One phenylalanine stands out on this stretch of the target: it is the only aromatic side chain in a patch of small and greasy helix residues. Beside it runs a loop rich in aspartate and glutamate. A binder here has two jobs, covering the greasy patch and coping with the acid.

The target is a tail assembly chaperone, and the binder is a nanobody, a single antibody domain that grips mainly through three loops, CDR1, CDR2 and CDR3. Structures and outcomes alike were computed from modelled interfaces, not measured in a lab.

Target sequence: MPTGSMKISALDRLKKAANLSPVKKTVKLSNGDELEFYRTPLTMAERERAQKPAGDDVNAFALQLLVQKAMDENGQRLFQAGQIAELKNEVRDADLQALMLAVISEDSEEDVDVKN

Starting nanobody: QVQLVESGGGSVQAGGSLRLSCAASGSIVLIEIIGWFRQAPGKEREGVAALRRVDGKTYYADSVKGRFTVSLDNAKNTVYLQMNSLKPEDTALYYCAAKDVFSSGRFSAGGVDYWGQGTQVTVSA

This is the structural model for those sequences.
Amino acid sequence: MPTGSMKISALDRLKKAANLSPVKKTVKLSNGDELEFYRTPLTMAERERAQKPAGDDVNAFALQLLVQKAMDENGQRLFQAGQIAELKNEVRDADLQALMLAVISEDSEEDVDVKN
Amino acid sequence: QVQLVESGGGSVQAGGSLRLSCAASGSIVLIEIIGWFRQAPGKEREGVAALRRVDGKTYYADSVKGRFTVSLDNAKNTVYLQMNSLKPEDTALYYCAAKDVFSSGRFSAGGVDYWGQGTQVTVSA
Repeated sequence: MPTGSMKISALDRLKKAANLSPVKKTVKLSNGDELEFYRTPLTMAERERAQKPAGDDVNAFALQLLVQKAMDENGQRLFQAGQIAELKNEVRDADLQALMLAVISEDSEEDVDVKN
Repeated sequence: QVQLVESGGGSVQAGGSLRLSCAASGSIVLIEIIGWFRQAPGKEREGVAALRRVDGKTYYADSVKGRFTVSLDNAKNTVYLQMNSLKPEDTALYYCAAKDVFSSGRFSAGGVDYWGQGTQVTVSA
């Protein structure tokens, strides 16, 4: 049985392209301090897991992605589900939005064209 | 899900200044890039200035660099365009525009996800 000795499956090509290794993110907080964390590129399973508790609430969905995907350098979650109320009530909205954007954003390349 | 409302347009003499505002509301957590386009009569809509929210990086068209400044007030979810040293060539309808973080397009006339209704800027010689 040829188990890929002479060719690579489409699934193997997709897995290689995905490159699900952690990516370091740095967020500047409103007080000038920086917060560093890691997250992996988003998979369909992760999107579904975050969407389920959020329903149609886009802010809740973004917050679930933050809590479920932000990790330290050892792969441990930075936040726990039990901390959602504290995040919503005791963190500046601008800082929370910056964290959510950093965990969600997949593109580090310039993708802005002010001349089109 | 995102609404953009521009204000601050008007008429001014060449060499004057105006500041445009764009208030964003709705699902603003989704906005990755926000900025300004303009369209003069008989011309294509062109990008003027943009700001990437994650790191605050700014981008400017060559024709406005050094004269226009884009900035964001995160607390008010409002983007501003400070326009100095205005020229008759800057006369146009100015649109606020935003690109969703989940959208695959570039921040360009064909790639933005949300548009405002526009505010008129008129610069007389």

Residues are numbered sequentially along each chain as shown. The standout phenylalanine is target Phe61. In the starting model, binder Phe102 in CDR3 rested against it, along with target Leu65 and Ile104. CDR1 covered nearby helix residues, while CDR2 and the rest of CDR3 reached toward the acidic loop, around target Val112. Each candidate below was compared with the baseline, the best design so far.

## Candidate 1: positions 52, 59 and 104

With p.Arg52Leu + p.Tyr59Val + p.Ser104Thr, the binder may well bind the target more avidly, and this became the new baseline. In CDR2, Arg52 had only grazed target Ser108 and Glu109, whereas Leu52 settled against both. Tyr59 had touched target Val112; Val59 met Glu109, Val112 and Val114. Position 104, in CDR3, had no steady contact either way. A compact, greasy valine probably suits a spot lined by two target valines, though the three swaps can't be separated.

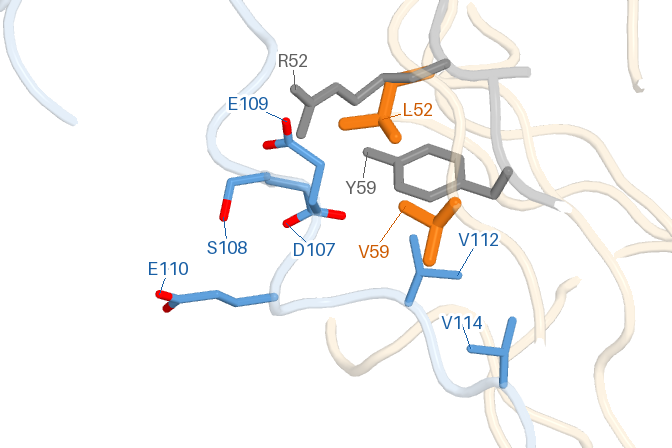
Close-up of p.Arg52Leu and p.Tyr59Val near target Ser108, Glu109, Val112 and Val114, with old side chains in gray, new ones in orange and target residues in blue. In every panel, a dashed line is a polar contact in that particular model; the text goes by what most predictions agree on, which may be fewer bonds.

## Candidate 2: positions 30 and 99

The predicted interface for p.Leu30Ile + p.Lys99Glu was likely far worse than the baseline's, so the baseline stayed. Binder Leu30, in CDR1, had covered target Val58 and Ala62. Lys99, in CDR3, had formed a salt bridge with target Asp107. The model found no placement it could trust for the pair, so there are no new contacts to read. Glu99 would set negative charge against negative charge, a plausible part of the trouble.

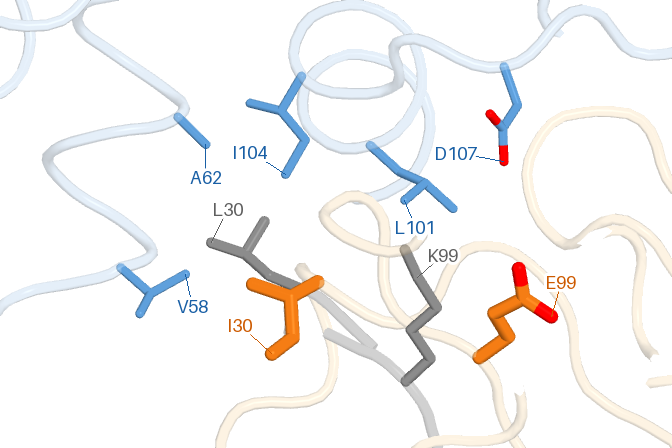
Close-up of p.Leu30Ile and p.Lys99Glu near target Val58, Ala62 and Asp107.

## Candidate 3: positions 29, 32 and 102

Basically, p.Val29Ile + p.Glu32Met + p.Phe102Tyr was predicted to push binding sharply downward, and the baseline held. In CDR1, Val29 had leaned on target Gln97, while Glu32 had hydrogen-bonded to target Ser105 and to the backbone of Asp107, despite sharing that aspartate's negative charge. Phe102 had covered Phe61, Leu65 and Ile104. No reliable pose emerged. Methionine is a poor stand-in for glutamate's hydrogen bonds, which may have contributed.

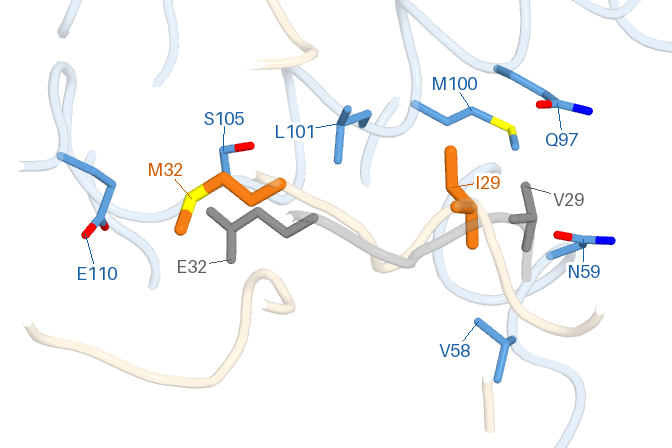
Close-up of p.Val29Ile and p.Glu32Met near target Gln97, Met100 and Ser105.

## Candidate 4: positions 29 and 30

With p.Val29Ala + p.Leu30Ile, the overall complex seemed much more loosely bound in the predictions, and the swaps were dropped. The lost partners were target Gln97 for Val29 and target Val58 and Ala62 for Leu30. Alanine offers less surface than valine, but isoleucine is as greasy as leucine and the same size. The old contacts don't explain so large a fall, and the model gave no dependable new ones.

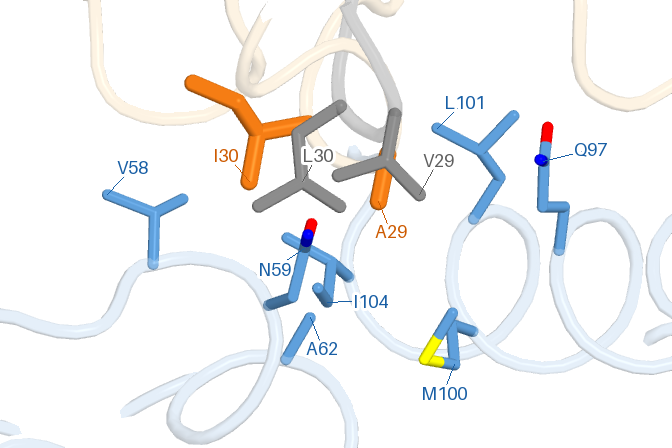
Close-up of p.Val29Ala and p.Leu30Ile near target Val58, Ala62, Gln97 and Met100.

## Candidate 5: positions 53 and 108

The p.Arg53Thr + p.Ser108Val pair was predicted to leave a far weaker binder, so the baseline was unchanged. Arg53, in CDR2, had hydrogen-bonded to target Gln97 and lain against target Leu101. Ser108, in CDR3, had sat against target Asp113. The modelled complex was too uncertain to show what replaced these contacts. Threonine is much smaller than arginine and probably could not cover the same ground; valine's share in the result is unknown.

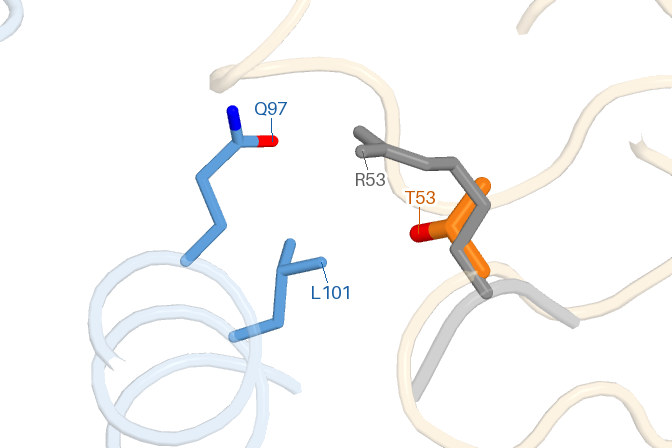
Close-up of p.Arg53Thr, laid onto the earlier design's pose, near target Gln97 and Leu101.

## Candidate 6: positions 101, 106 and 108

So, the p.Val101Ala + p.Arg106Ser + p.Ser108Lys variant versus the baseline: the variant was predicted to bind far more weakly, and it was set aside. All three positions are in CDR3. Val101 had touched target Ile104 and Ser105. Arg106 had done more, with a salt bridge to target Asp113, a hydrogen bond to the backbone of Glu110 and contact with Asp111. Serine carries no charge to replace that salt bridge, a likely cost. Lys108 did bring a positive charge, but the trio still had no convincing pose.

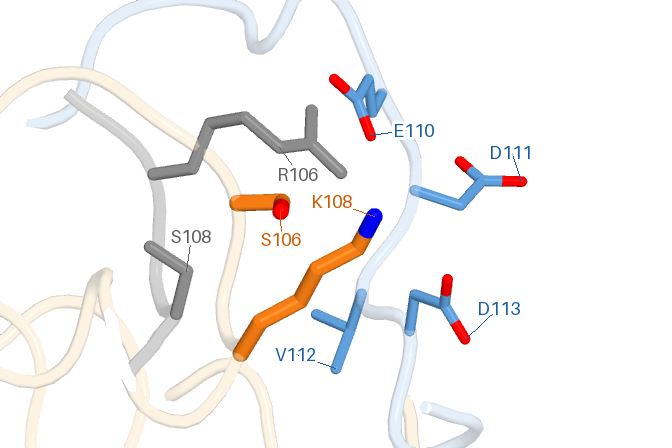
Close-up of p.Arg106Ser and p.Ser108Lys near target Glu110, Asp111 and Asp113.

## Candidate 7: positions 32 and 108

With p.Glu32Lys + p.Ser108Gly, the binder may well bind the target far less avidly, and the baseline remained. On charge alone, lysine looks attractive here: Glu32 sat near target Asp107, and like charges repel. Yet Glu32 also hydrogen-bonded to Ser105 and to the backbone of Asp107. Those bonds may matter more than the repulsion, although Ser108, which touched Asp113, changed too and the model could not place the result with confidence.

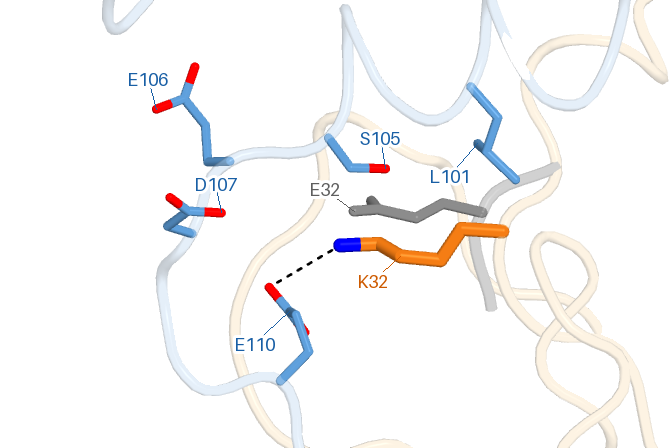
Close-up of p.Glu32Lys near target Ser105, Asp107 and Glu110.

## Candidate 8: positions 30 and 31

The predicted interface for p.Leu30Ile + p.Ile31Thr was likely far worse than the baseline's, and neither swap was kept. Leu30 had again been the main contributor, against target Val58 and Ala62, while its CDR1 neighbor Ile31 made only slight contact with target Leu101. Threonine is more polar than isoleucine, a possible handicap beside a leucine. Still, such a light contact hardly accounts for the size of the drop, and no firm pose was available to clarify it.

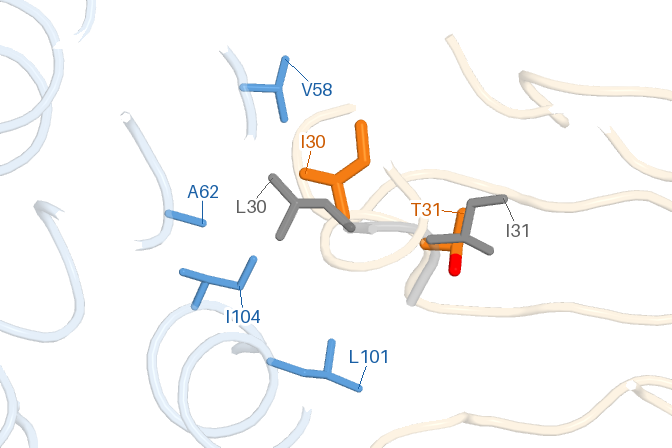
Close-up of p.Leu30Ile and p.Ile31Thr near target Val58, Ala62 and Leu101.

## Candidate 9: positions 33 and 50

Basically, p.Ile33Asn + p.Ala50Trp was predicted to push binding steeply downward, leaving the baseline in place. Binder Ile33, in CDR1, had rested on target Val112, and Ala50, in CDR2, had lightly brushed the same valine. The swaps put a polar side chain and a very large one where two greasy, smaller ones had been. That mismatch in polarity and size is a reasonable suspect, but the model offered no settled arrangement and can't say which swap mattered more.

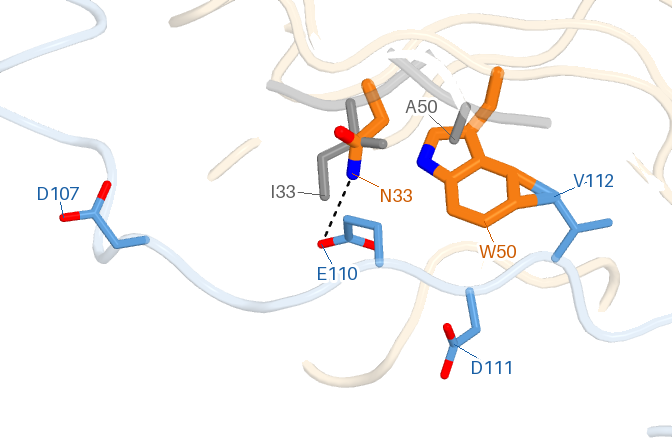
Close-up of p.Ile33Asn and p.Ala50Trp near target Asp107, Asp111 and Val112.

## Candidate 10: positions 29 and 30

With p.Val29Ser + p.Leu30Phe, the overall complex seemed much more tightly bound in the predictions, and the pair became the new baseline. Ser29 kept only a light touch on target Gln97. Phe30 held on to Val58 and Ala62 and added target Asn59 and Met100, while binder Phe102 gained Val58. There were losses too: Glu32's hydrogen bond to the Asp107 backbone and Arg53's to Gln97. The larger aromatic ring probably covers more of the greasy helix surface, though serine arrived with it and may share the credit.

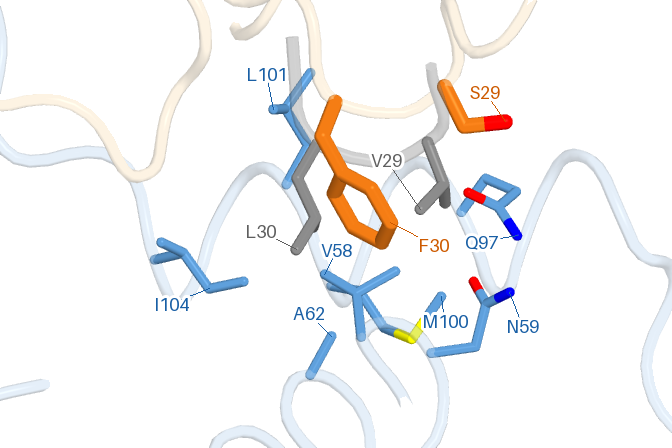
Close-up of p.Val29Ser and p.Leu30Phe near target Val58, Asn59, Ala62 and Met100.

## Candidate 11: positions 54, 59 and 106

The p.Val54Ser + p.Val59Tyr + p.Arg106Gly trio was predicted to leave a weaker binder, and the baseline stood. In CDR2, Ser54 gained a backbone-to-backbone hydrogen bond with target Lys28 but lost Leu101, and Tyr59 lost Val114. Gly106 gave up the salt bridge to Asp113 and the hydrogen bond to the Glu110 backbone. Arg53 regained its bond to Gln97, which evidently did not make up the difference. Losing arginine's positive charge beside so much acid is a likely cost.

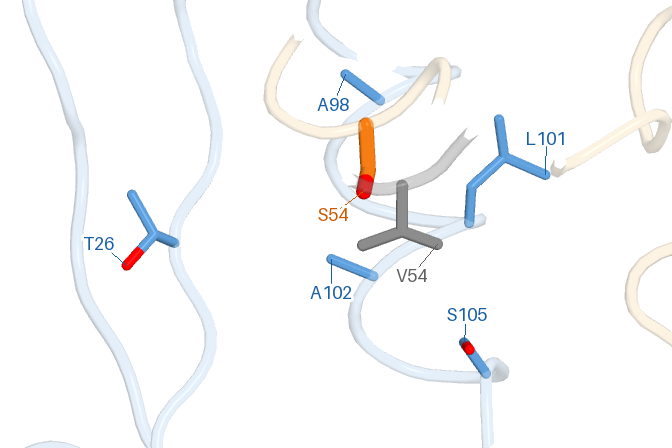
Close-up of p.Val54Ser near target Ala98, Leu101 and Ala102.

## Candidate 12: positions 29 and 59

So, the p.Ser29Ile + p.Val59Tyr variant versus the baseline: the variant was predicted to bind far more weakly, and it was not adopted. Ser29 had touched target Gln97 only lightly, while Val59 had contacted Glu109, Val112 and Val114. Tyrosine at 59 had a clear place in the starting model, so it is not plainly incompatible with the site. With no trustworthy pose for the pair, the contacts leave this large drop unexplained.

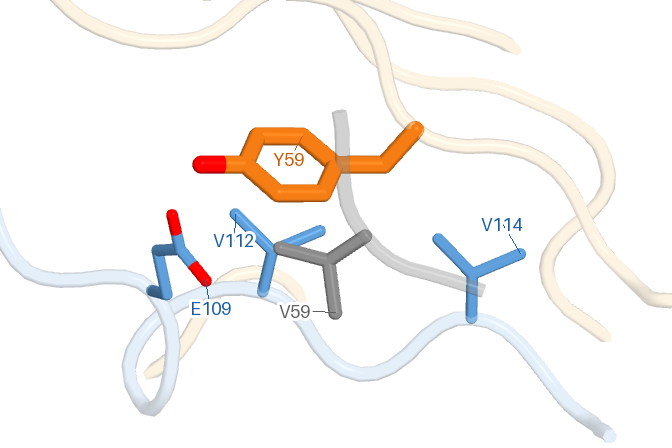
Close-up of p.Val59Tyr near target Glu109, Val112 and Val114.

## Candidate 13: positions 102 and 108

With p.Phe102Asn + p.Ser108Tyr, the binder may well bind the target far less avidly, so the baseline carried on. Phe102 had been sitting against target Val58, Phe61 and Ile104, the greasy heart of the site. Asparagine is smaller and polar, a poor match for those neighbors and a likely reason for the fall. Ser108, beside Asp113, changed as well, and the pose was too unsure to divide the blame.

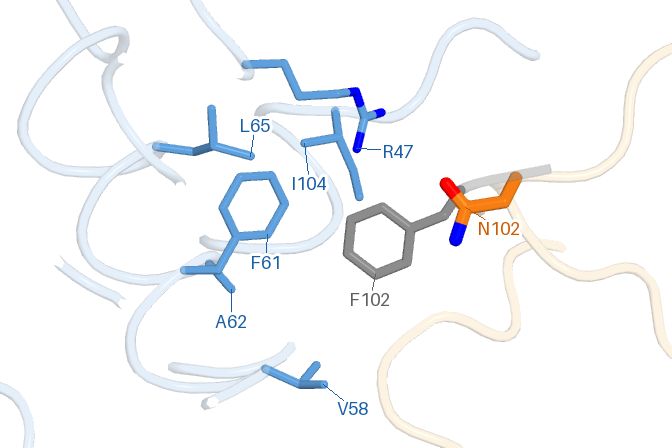
Close-up of p.Phe102Asn near target Val58, Phe61 and Ile104.

## Candidate 14: positions 29 and 105

The predicted interface for p.Ser29Tyr + p.Gly105Asp was likely far worse than the baseline's, and the pair was discarded. This time the new contacts could be read, and Tyr29 looked busy: it met target Asn59, Asp93, Gln97 and Met100, with a hydrogen bond to Asp93. In CDR3, Gly105 had grazed Asp107, but Asp105 held no steady contact. Another negative charge near an acidic loop may have hurt. The extra contacts at 29 did not rescue the pair.

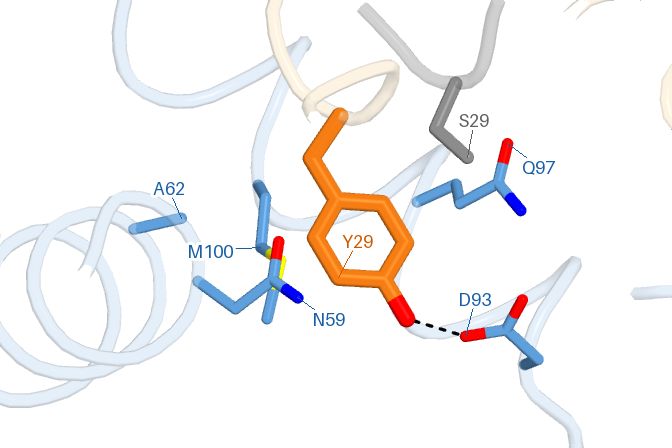
Close-up of p.Ser29Tyr near target Asn59, Asp93, Gln97 and Met100.

## Candidate 15: positions 32, 59 and 107

Basically, p.Glu32Arg + p.Val59Leu + p.Phe107Tyr was predicted to push binding far downward, and the baseline was retained. Glu32 had kept its hydrogen bond to target Ser105 beside Asp107. Val59 had covered Glu109, Val112 and Val114. Phe107, in CDR3, had paired backbone to backbone with Asp111 and Asp113 while its ring met Val112. Arginine reverses the charge at 32, and losing the bond to Ser105 may have outweighed any attraction to Asp107. No solid pose was there to test that.

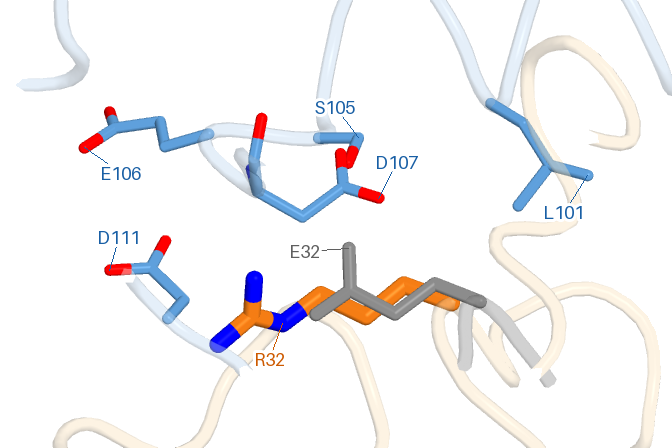
Close-up of p.Glu32Arg near target Ser105, Asp107 and Asp111.

## Candidate 16: positions 32 and 109

With p.Glu32Asp + p.Ala109Pro, the overall complex seemed more tightly bound in the predictions, and the two swaps joined the baseline. Asp32 kept everything Glu32 had: the hydrogen bond to Ser105 and the close, like-charged contact with Asp107. Pro109, in CDR3, just reached Asp113, where alanine had no steady contact. Arg53 regained Leu101, but framework contacts with target Lys115 were lost. These mixed changes don't clearly explain the gain or assign it to either swap.

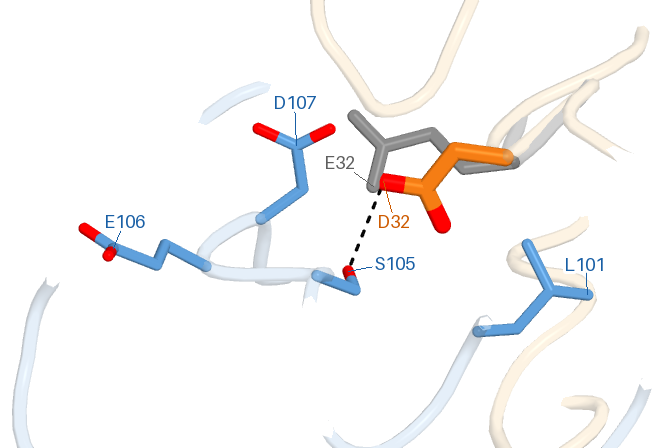
Close-up of p.Glu32Asp near target Ser105 and Asp107.

## Candidate 17: positions 59 and 101

The p.Val59Ser + p.Val101Thr pair was predicted to leave a far weaker binder, and the baseline was kept. On paper it gained polar contacts: Ser59 hydrogen-bonded to the backbone of target Val114, and Thr101 to Asp107 and the backbone of Glu106. But the whole pose shifted. Thr101 lost Leu101, Phe30 lost Met100 and Ala50 lost Val112. Trading greasy side chains for polar ones probably cost more than the new hydrogen bonds returned.

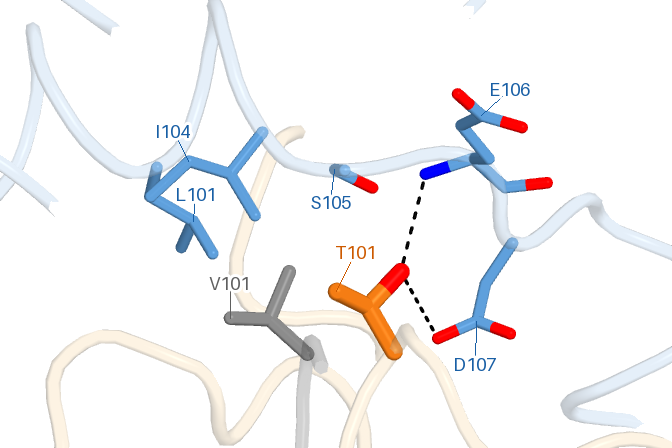
Close-up of p.Val101Thr near target Leu101, Ile104, Ser105 and Asp107.

## Candidate 18: positions 29 and 32

So, the p.Ser29Leu + p.Asp32Glu variant versus the baseline: the variant was predicted to bind far more weakly, and the baseline survived. Leu29 touched target Val58, Ala62, Gln97 and Met100, where Ser29 had met only Gln97. Glu32 kept the bond to Ser105 but lost its contact with Asp107. Meanwhile Phe30 lost Met100, and binder Val101 lost target Leu101. The bulkier Leu29 may compete with Phe30 for the same greasy surface.

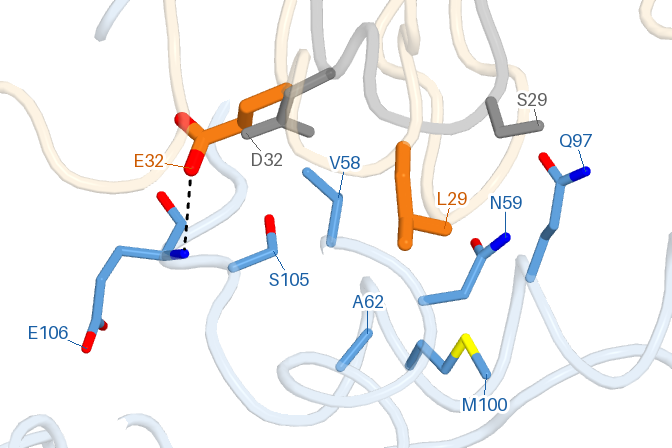
Close-up of p.Ser29Leu and p.Asp32Glu near target Val58, Gln97, Met100 and Ser105.

## What this target wants

The overall best was the candidate carrying p.Glu32Asp + p.Ala109Pro on top of the earlier gains, predicted to be far better than the starting nanobody.

Final design: QVQLVESGGGSVQAGGSLRLSCAASGSISFIDIIGWFRQAPGKEREGVAALLRVDGKTVYADSVKGRFTVSLDNAKNTVYLQMNSLKPEDTALYYCAAKDVFSTGRFSPGGVDYWGQGTQVTVSA

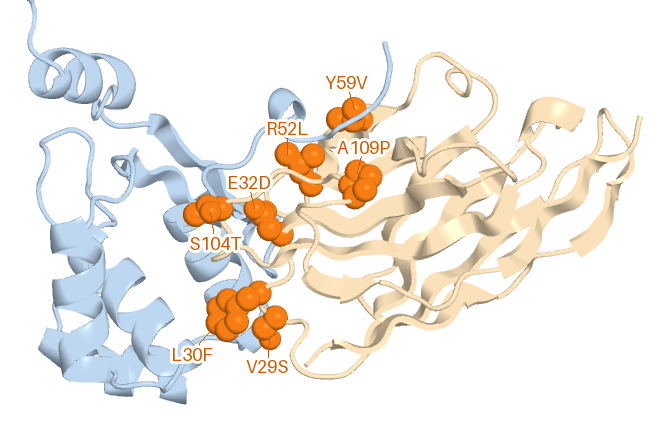
The whole final complex, with the target in pale blue, the binder in pale orange and the side chains that differ from the start as orange spheres.

Against the greasy helices, the predictions favor aromatic rings at binder positions 30 and 102. Phe30 covers target Val58, Asn59, Ala62 and Met100, and Phe102 covers Val58, Phe61 and Ile104. Isoleucine at 30, and tyrosine or asparagine at 102, appeared only in candidates that fell far behind. Next door, position 29 seems best left to serine: isoleucine, leucine and tyrosine all did badly there, even when they added contacts. Alanine failed too, so small size alone is not the rule, and every one of these swaps had company.

Position 32 favors a short acid that hydrogen-bonds to Ser105, despite nearby Asp107. Methionine, lysine and arginine there all came with large predicted losses, so adding positive charge wherever the target is acidic is too simple a rule. Positive charge does look useful at 99 and 106, where Lys99 pairs with Asp107 and Arg106 with Asp113. Arg53, against Leu101, also seems worth keeping.

Around Val112, the predictions favor modest, greasy side chains: Ile33, Ala50 and Val59. Val54 and Val101 play a similar part near Leu101, Ala102 and Ile104. Phe107 adds backbone pairing with the acidic loop, and Ser108 is best left alone, since none of its four replacements came through in company.

What to avoid, with the caution that combined swaps demand, is extra negative charge at 99 or 105, polar replacements in the greasy patches, and the assumption that more contacts mean a better predicted binder.